# Side-chain replacements in a minibinder for D,D-heptose 1,7-bisphosphate phosphatase

The target was D,D-heptose 1,7-bisphosphate phosphatase from Synechococcales.

Target sequence: MNRALFLDRDGVINEDYGYVHKIEDFHFREEIFDVCRAAQKARMKIVVVTNQAGIGRGYYSHEDFRRVTSYMLNRFCLLDITINRIYHCPFHPIHGVGAYKKDSFCRKPKPGMLVQACNELDLNPRSSIMIGNNDSDHAAAIATGILSYIDARQADWHIKAIGAIHEQNILGKSCFRYS

Starting binder sequence: MKKIEELSPDFLKYLLSLAKTAYEGSIFIFFGNELYFVYLERKGDKVTIKVYDENDNLYELEL

The two are predicted to dock like this:
């Protein structure tokens, strides 16, 4: 089974100004690049899982999301970092418009995007790491069986993430645990 | 809009396998040397898959 670094987008990869859907508003959190490079050196898959209810609310389109995502991927490509999958959920159970008004299993804190990635990429959630900035990210990680969660709101989150990558790489088949 | 049969047989097999899951939403995926955006929508038992390639060409499959 493979291992993954699961990333939220907003507040982890980019600064979260709310409903970021324009390239001019997409500002990288530069610390993410060293984290992703460490994961890639450890042969982890890198998977983005993001709630994008702004699409379902009619604030922006799938085309806007594609354009921003292509911009994001180009920067990673220039740094020799490969993002293996990007999953996004446009649905919202209350504020979605029309077909987007749905209590989707894919919307964090539900684990649907993470479960899909695990099945498609043959991932072991117990040896995988998730980085998020919201309680819904943490809850989605727990529901998937991911044991290692990094809160990007904390000081030195990127140092902790790199440390976790290195520690799990050494202990790949171990059931070792600490607090 | 391009015809779905213009995609590689292996990628079509992947899309059909994806349609058999419960997943709905979208995926960015490299398949071969190309980046694809795959959007999967479900209405009852019908599944619509929209695929955009790197040149914004749209391919559509309804199951």
């Amino acid at each position: 089974m493979n291992r993954a670094l699961f990333l939220d987008r907003d507040g982890v990869i980019n600064e979260d100004y709310g409903y970021v859907h324009k390239i001019e508003d997409f500002h990288f959190r530069e610390e993410i690049f060293d984290v992703c490079r460490a994961a890639q050196k450890a042969r982890m898959k890198i998977v983005v899982v993001t709630n994008q209810a702004g699409i379902g609310r009619g604030y922006y389109s799938h085309e806007d999301f594609r354009r921003v995502t292509s911009y994001m991927l180009n920067r990673f490509c220039l740094l020799d970092i490969t993002i293996n999958r990007i999953y996004h959920c446009p649905f919202h159970p209350i504020h979605g418009v029309g077909a987007y008004k749905k209590d989707s299993f894919c919307r964090k804190p539900k684990p649907g995007m993470l479960v899909q990635a695990c099945n498609e990429l043959d991932l072991n959630p117990r040896s995988s790491i998730m980085i998020g900035n919201n309680d819904s990210d943490h809850a989605a990680a727990i529901a998937t069986g991911i044991l290692s969660y990094i809160d990007a709101r904390q000081a030195d989150w990127h140092i902790k993430a790199i440390g976790a990558i290195h520690e799990q790489n050494i202990l790949g088949k171990s059931c070792f645990r600490y607090s | 809009m391009k015809k779905i049969e213009e995609l590689s047989p292996d990628f079509l097999k992947y899309l059909l396998s994806l349609a058999k899951t419960a997943y709905e939403g979208s995926i960015f995926i490299f398949f071969g040397n190309e980046l694809y955006f795959v959007y999967l929508e479900r209405k009852g038992d019908k599944v619509t898959i929209k695929v955009y390639d790197e040149n914004d060409n749209l391919y559509e499959l309804e199951l």

All structures and all effects of the replacements were inferred by computation, not measured.

## Round 1: Leu18Ala, Gly25Arg and Tyr39His

With Leu18Ala, Gly25Arg and Tyr39His, the binder was predicted to bind far worse than the starting design, which remained the template, the best design so far. Binder Leu18 had grazed target Gln116 and Glu120, Gly25 had lain near target His88, Pro90 and Phe91, and Tyr39 had rested against target His62. The variant could not be placed reliably on the target, and the loss could not be traced to any one replacement.

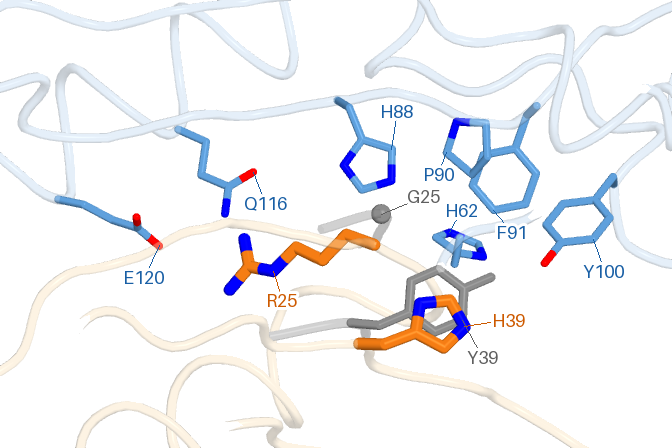
Gly25Arg and Tyr39His near target His62, His88, Pro90 and Phe91, with old side chains gray, new ones orange and target residues blue. These views use one predicted model apiece and draw its polar contacts as dashes; the description keeps to bonds found in a majority of the models.

## Round 2: Tyr23Phe

Computed binding went up with Tyr23Phe, and this variant became the template. The binder's loop tyrosine had nestled among target Tyr87, Cys106, Met113 and Gln116. Phenylalanine kept these contacts except for Met113, while binder Thr21 gained a hydrogen bond to target Gln116. The tyrosine hydroxyl had shown no hydrogen bond to the target, so a plain aromatic ring probably suited this largely nonpolar patch better.

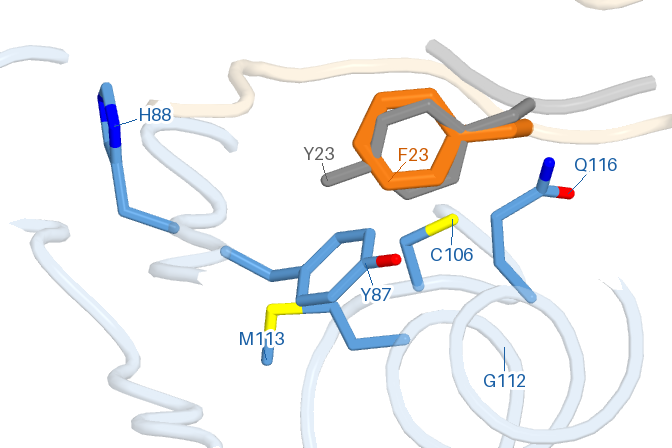
Tyr23Phe among target Tyr87, Cys106, Met113 and Gln116.

## Round 3: Ile29Arg

The Ile29Arg variant was expected to be a much weaker binder. On the binder's first strand, isoleucine had lain against target Arg85. Arginine kept that contact but brought like charges together, and binder Glu24 lost a hydrogen bond to target Ser104. Repulsion may have contributed in this setting.

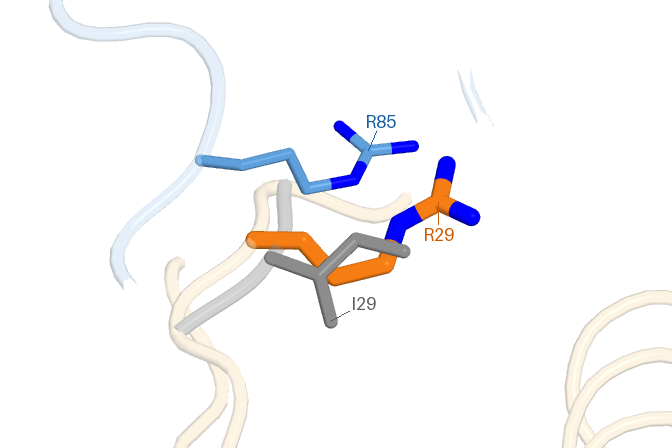
Ile29Arg beside target Arg85.

## Round 4: Glu24Lys

Glu24Lys sent computed binding sharply down. From its loop, binder Glu24 had touched target Phe91, formed a salt bridge with target Lys102 and hydrogen-bonded to target Ser104. No dependable complex emerged with lysine, presumably because reversing the charge turned attraction to Lys102 into repulsion.

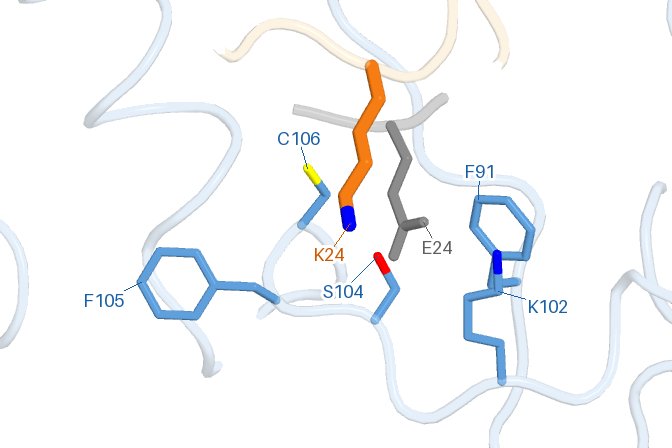
Glu24Lys near target Phe91, Lys102 and Ser104.

## Round 5: Phe28Leu

With Phe28Leu, the design was predicted to bind much worse. Binder Phe28 had reached from the first strand to Phe65, Arg66 and Thr69 on a target helix, and also touched target Ile86. Leucine kept the contact and backbone hydrogen bond with Ile86 but exchanged the other partners for target Leu73. Binder Phe37 also lost touch with target His62. The surrounding side chains may have fitted poorly around the leucine.

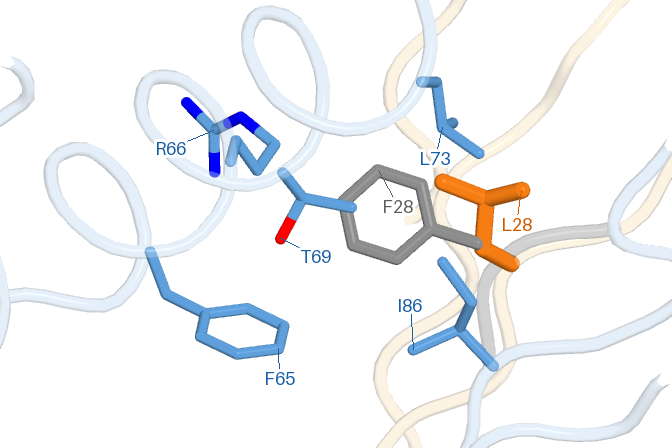
Phe28Leu with target Phe65, Arg66, Thr69, Leu73 and Ile86.

## Round 6: Tyr14Ile, Ile29Met and Tyr52Val

Tyr14Ile, Ile29Met and Tyr52Val together gave what was expected to be a far weaker binder. Tyr14, on the binder's first helix, had touched and hydrogen-bonded to target Glu120, whereas isoleucine found no lasting partner. Binder Met29 still met target Arg85, and Val52, on the third strand, still met target Arg66. The missing hydrogen bond was a plausible cause, though this round did not isolate it.

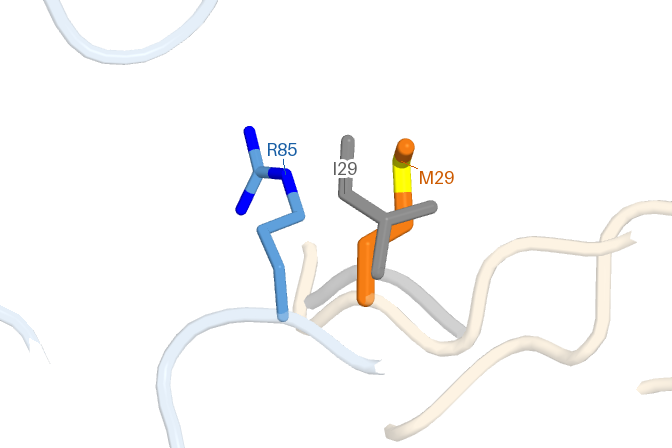
Ile29Met beside target Arg85.

## Round 7: Ile29Phe

Ile29Phe left computed binding essentially unchanged, so the template was retained. The ring lay against target Arg85 as isoleucine had, and binder Tyr14 gained a hydrogen bond to that arginine. The position evidently had room for a larger side chain but drew no clear benefit from it.

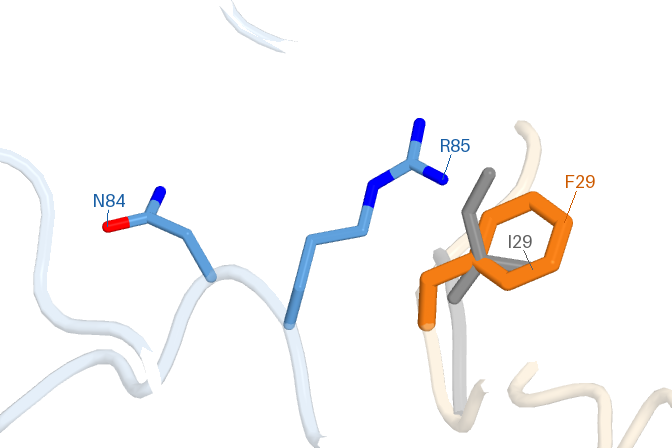
Ile29Phe next to target Asn84 and Arg85.

## Round 8: Ser26Gln, Phe30Ile and Phe37Gln

A variant carrying Ser26Gln, Phe30Ile and Phe37Gln was predicted to bind far worse. Binder Gln26 still hydrogen-bonded to target His88 and reached target Pro90, but serine's backbone pairing with His88 disappeared. On the second strand, binder Phe37 had covered target His62, Phe65, Arg66 and His88, where glutamine offered only a hydrogen bond to Arg66. Binder Ile30, like the phenylalanine before it, had little contact with the target. Losing either the strand pairing or the aromatic cover could have been costly.

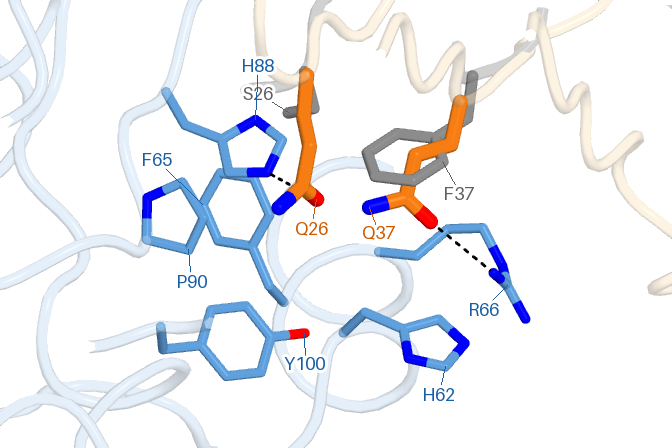
Ser26Gln and Phe37Gln with target His62, Phe65, Arg66, His88 and Pro90.

## Round 9: Arg42Leu

Computed binding dropped steeply with Arg42Leu. Arg42, on the binder's second strand, had been linked to target Lys102 by a hydrogen bond involving the backbone. Leucine only brushed Lys102, and the bond between binder Glu24 and target Ser104 also vanished. The replacement may have shifted the binder against this target loop.

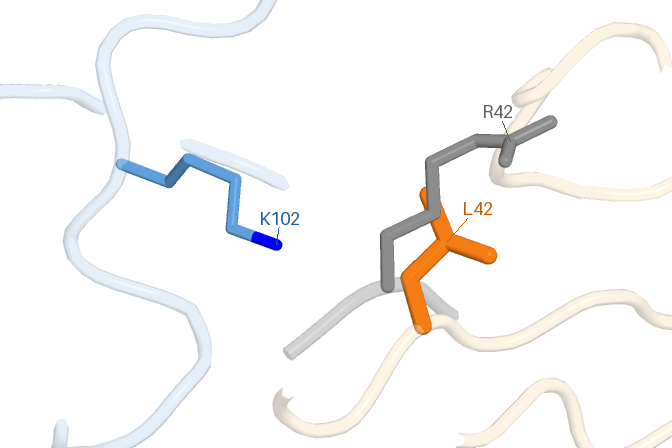
Arg42Leu near target Lys102.

## Round 10: Phe28Leu, Tyr39Phe and Glu41Met

Phe28Leu combined with Tyr39Phe and Glu41Met was predicted to bind about as well as the template, and was not adopted. Binder Leu28 touched target Thr69 and Ile86. On the second strand, Phe39 added target Pro90, Phe91 and Tyr100 to the existing His62 contact. Binder Met41 lay against target Phe91, Ala99 and Tyr100, where glutamate had only skimmed Ala99. This new nonpolar contact may have offset the penalty of Phe28Leu alone.

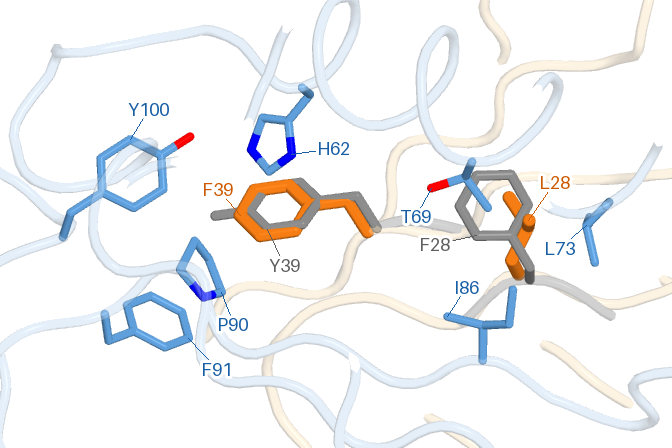
Phe28Leu and Tyr39Phe with target His62, Thr69, Ile86, Pro90, Phe91 and Tyr100.

## Round 11: Phe28Thr

The Phe28Thr variant was expected to be a stronger binder and became the template. Threonine gave up the ring's contacts with the target helix but kept the contact and backbone hydrogen bond with target Ile86. Binder Phe30 now reached target Leu73, Phe37 reached target Thr69, and Phe23 met target Met113, although the hydrogen bonds from binder Thr21 and Glu24 were lost.

Since leucine had fared badly here, shrinking the side chain could not be the whole explanation. Threonine branches at its beta carbon and favors strands, so it may have supported the pairing while leaving room for neighboring rings.

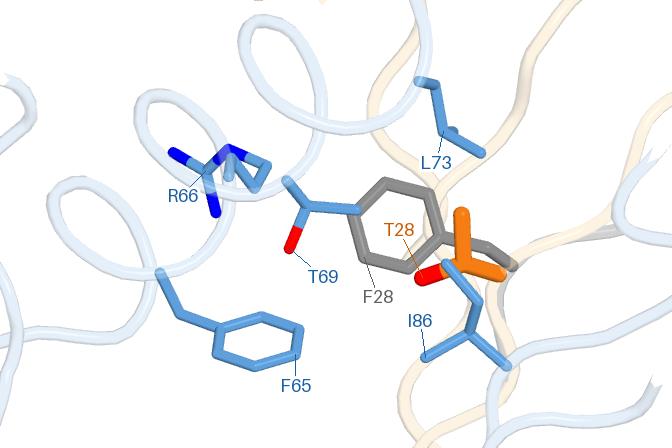
Phe28Thr with target Phe65, Arg66, Thr69, Leu73 and Ile86.

## Round 12: Tyr52Phe

Computed binding held roughly level with Tyr52Phe, which was not carried forward. Either ring rested against target Arg66, suggesting that the hydroxyl at binder position 52 mattered little.

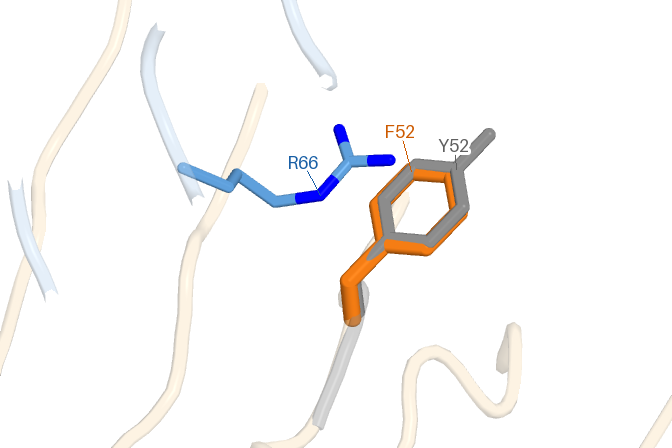
Tyr52Phe against target Arg66.

## Round 13: Ser26Gly, Ile29Arg and Tyr52Val

With Ser26Gly, Ile29Arg and Tyr52Val, the design was predicted to bind better, and all three entered the template. Binder Gly26 shed serine's side-chain contacts with target His88 but kept the backbone pairing. Binder Tyr39 now touched His88, and Glu24 regained its hydrogen bond to target Ser104. Binder Val52 maintained contact with target Arg66, while Asp56 lost both its salt bridge to that arginine and its unfavorable closeness to target Glu63.

Binder Arg29 again sat close to the like-charged target Arg85, so that repulsion could not be prohibitive in every setting. Glycine may have let the binder settle differently around His88, but no replacement could be credited individually.

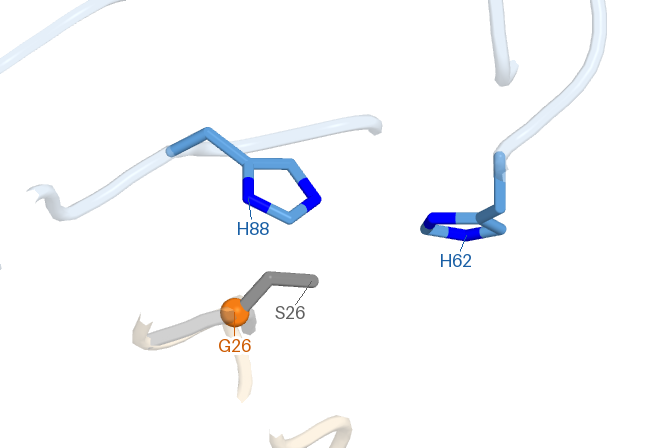
Ser26Gly near target His62 and His88.

## Round 14: Thr21Ser, Arg29Met and Phe30Tyr

Thr21Ser, Arg29Met and Phe30Tyr made no appreciable difference to computed binding, and the template stood. Binder positions 21 and 30 stayed at the fringe, the former near target Gln116 and the latter near target Ile83 and now Leu73. Binder Met29 kept the contact with target Arg85 without the like charge, yet the combination brought no gain.

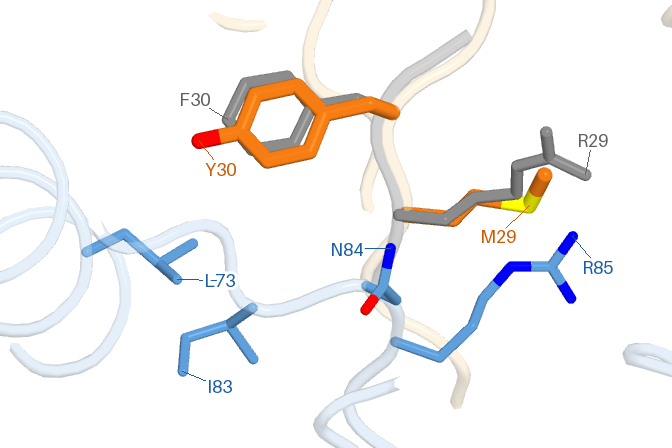
Arg29Met and Phe30Tyr near target Leu73, Ile83 and Arg85.

## Round 15: Tyr14His, Phe23Gln and Arg42Glu

The variant with Tyr14His, Phe23Gln and Arg42Glu was expected to be a much weaker binder. It altered the binder's hydrogen-bond partner for target Glu120, removed the ring from the patch around target Tyr87 and Met113, and reversed a charge near target Lys102. No trustworthy binding arrangement was found, leaving each replacement's share unresolved.

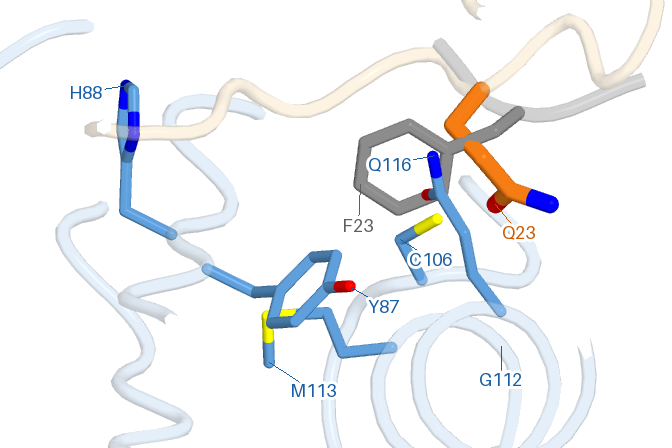
Phe23Gln among target Tyr87, Cys106, Met113 and Gln116.

## Round 16: Tyr14Ile

Tyr14Ile alone was predicted to bind far worse. As in round 6, the tyrosine's contact and hydrogen bond with target Glu120 disappeared, and isoleucine made no consistent contact with the target. Being shorter and lacking a hydroxyl, it probably could not serve the carboxylate.

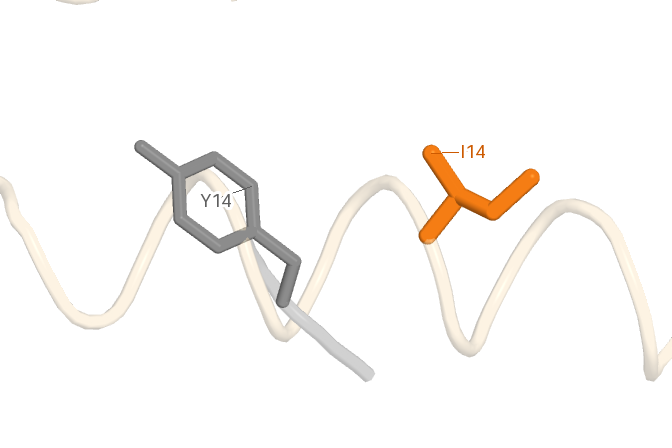
Tyr14Ile, with the old binder laid onto the new pose and no target residue close enough to be drawn.

## What the predictions favored

The best design was the round 13 template, carrying Tyr23Phe, Ser26Gly, Phe28Thr, Ile29Arg and Tyr52Val. It was predicted to bind far better than the starting design, with a confidently modelled interface.

Final binder sequence: MKKIEELSPDFLKYLLSLAKTAFEGGITRFFGNELYFVYLERKGDKVTIKVVDENDNLYELEL

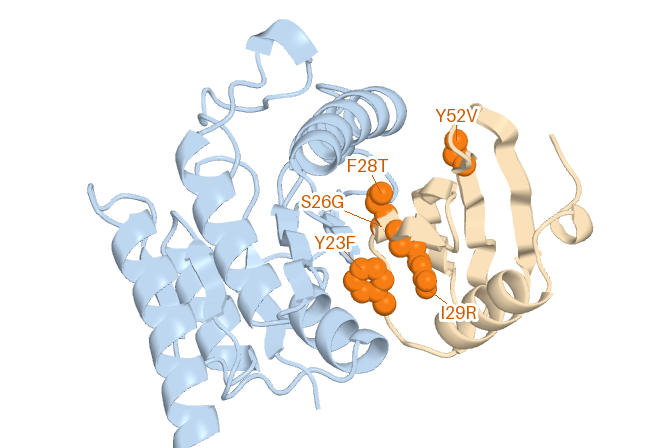
The final complex, with the target pale blue, the binder pale orange and side chains that differ from the start shown as orange spheres.

The predictions favored a binder strand paired through its backbone with target Ile86 and His88, using threonine at position 28 and a small residue at 26. Around it, they favored Phe23 against target Tyr87, Cys106 and Met113, an acidic residue at 24 for target Lys102, and Tyr14 to hydrogen-bond with target Glu120. The best design also kept aromatic rings at 37 and 39 against the target helix bearing His62 and Arg66, although neither was tested alone. Binder position 52 accepted several side chains, while the effect of arginine at 29 appeared to depend on the rest of the design.

The predictions argued against lysine at binder position 24, isoleucine at 14, leucine at 42, and either Phe28Leu or Ile29Arg on its own. Combinations that put glutamine in place of the rings at 23 or 37 also fared poorly.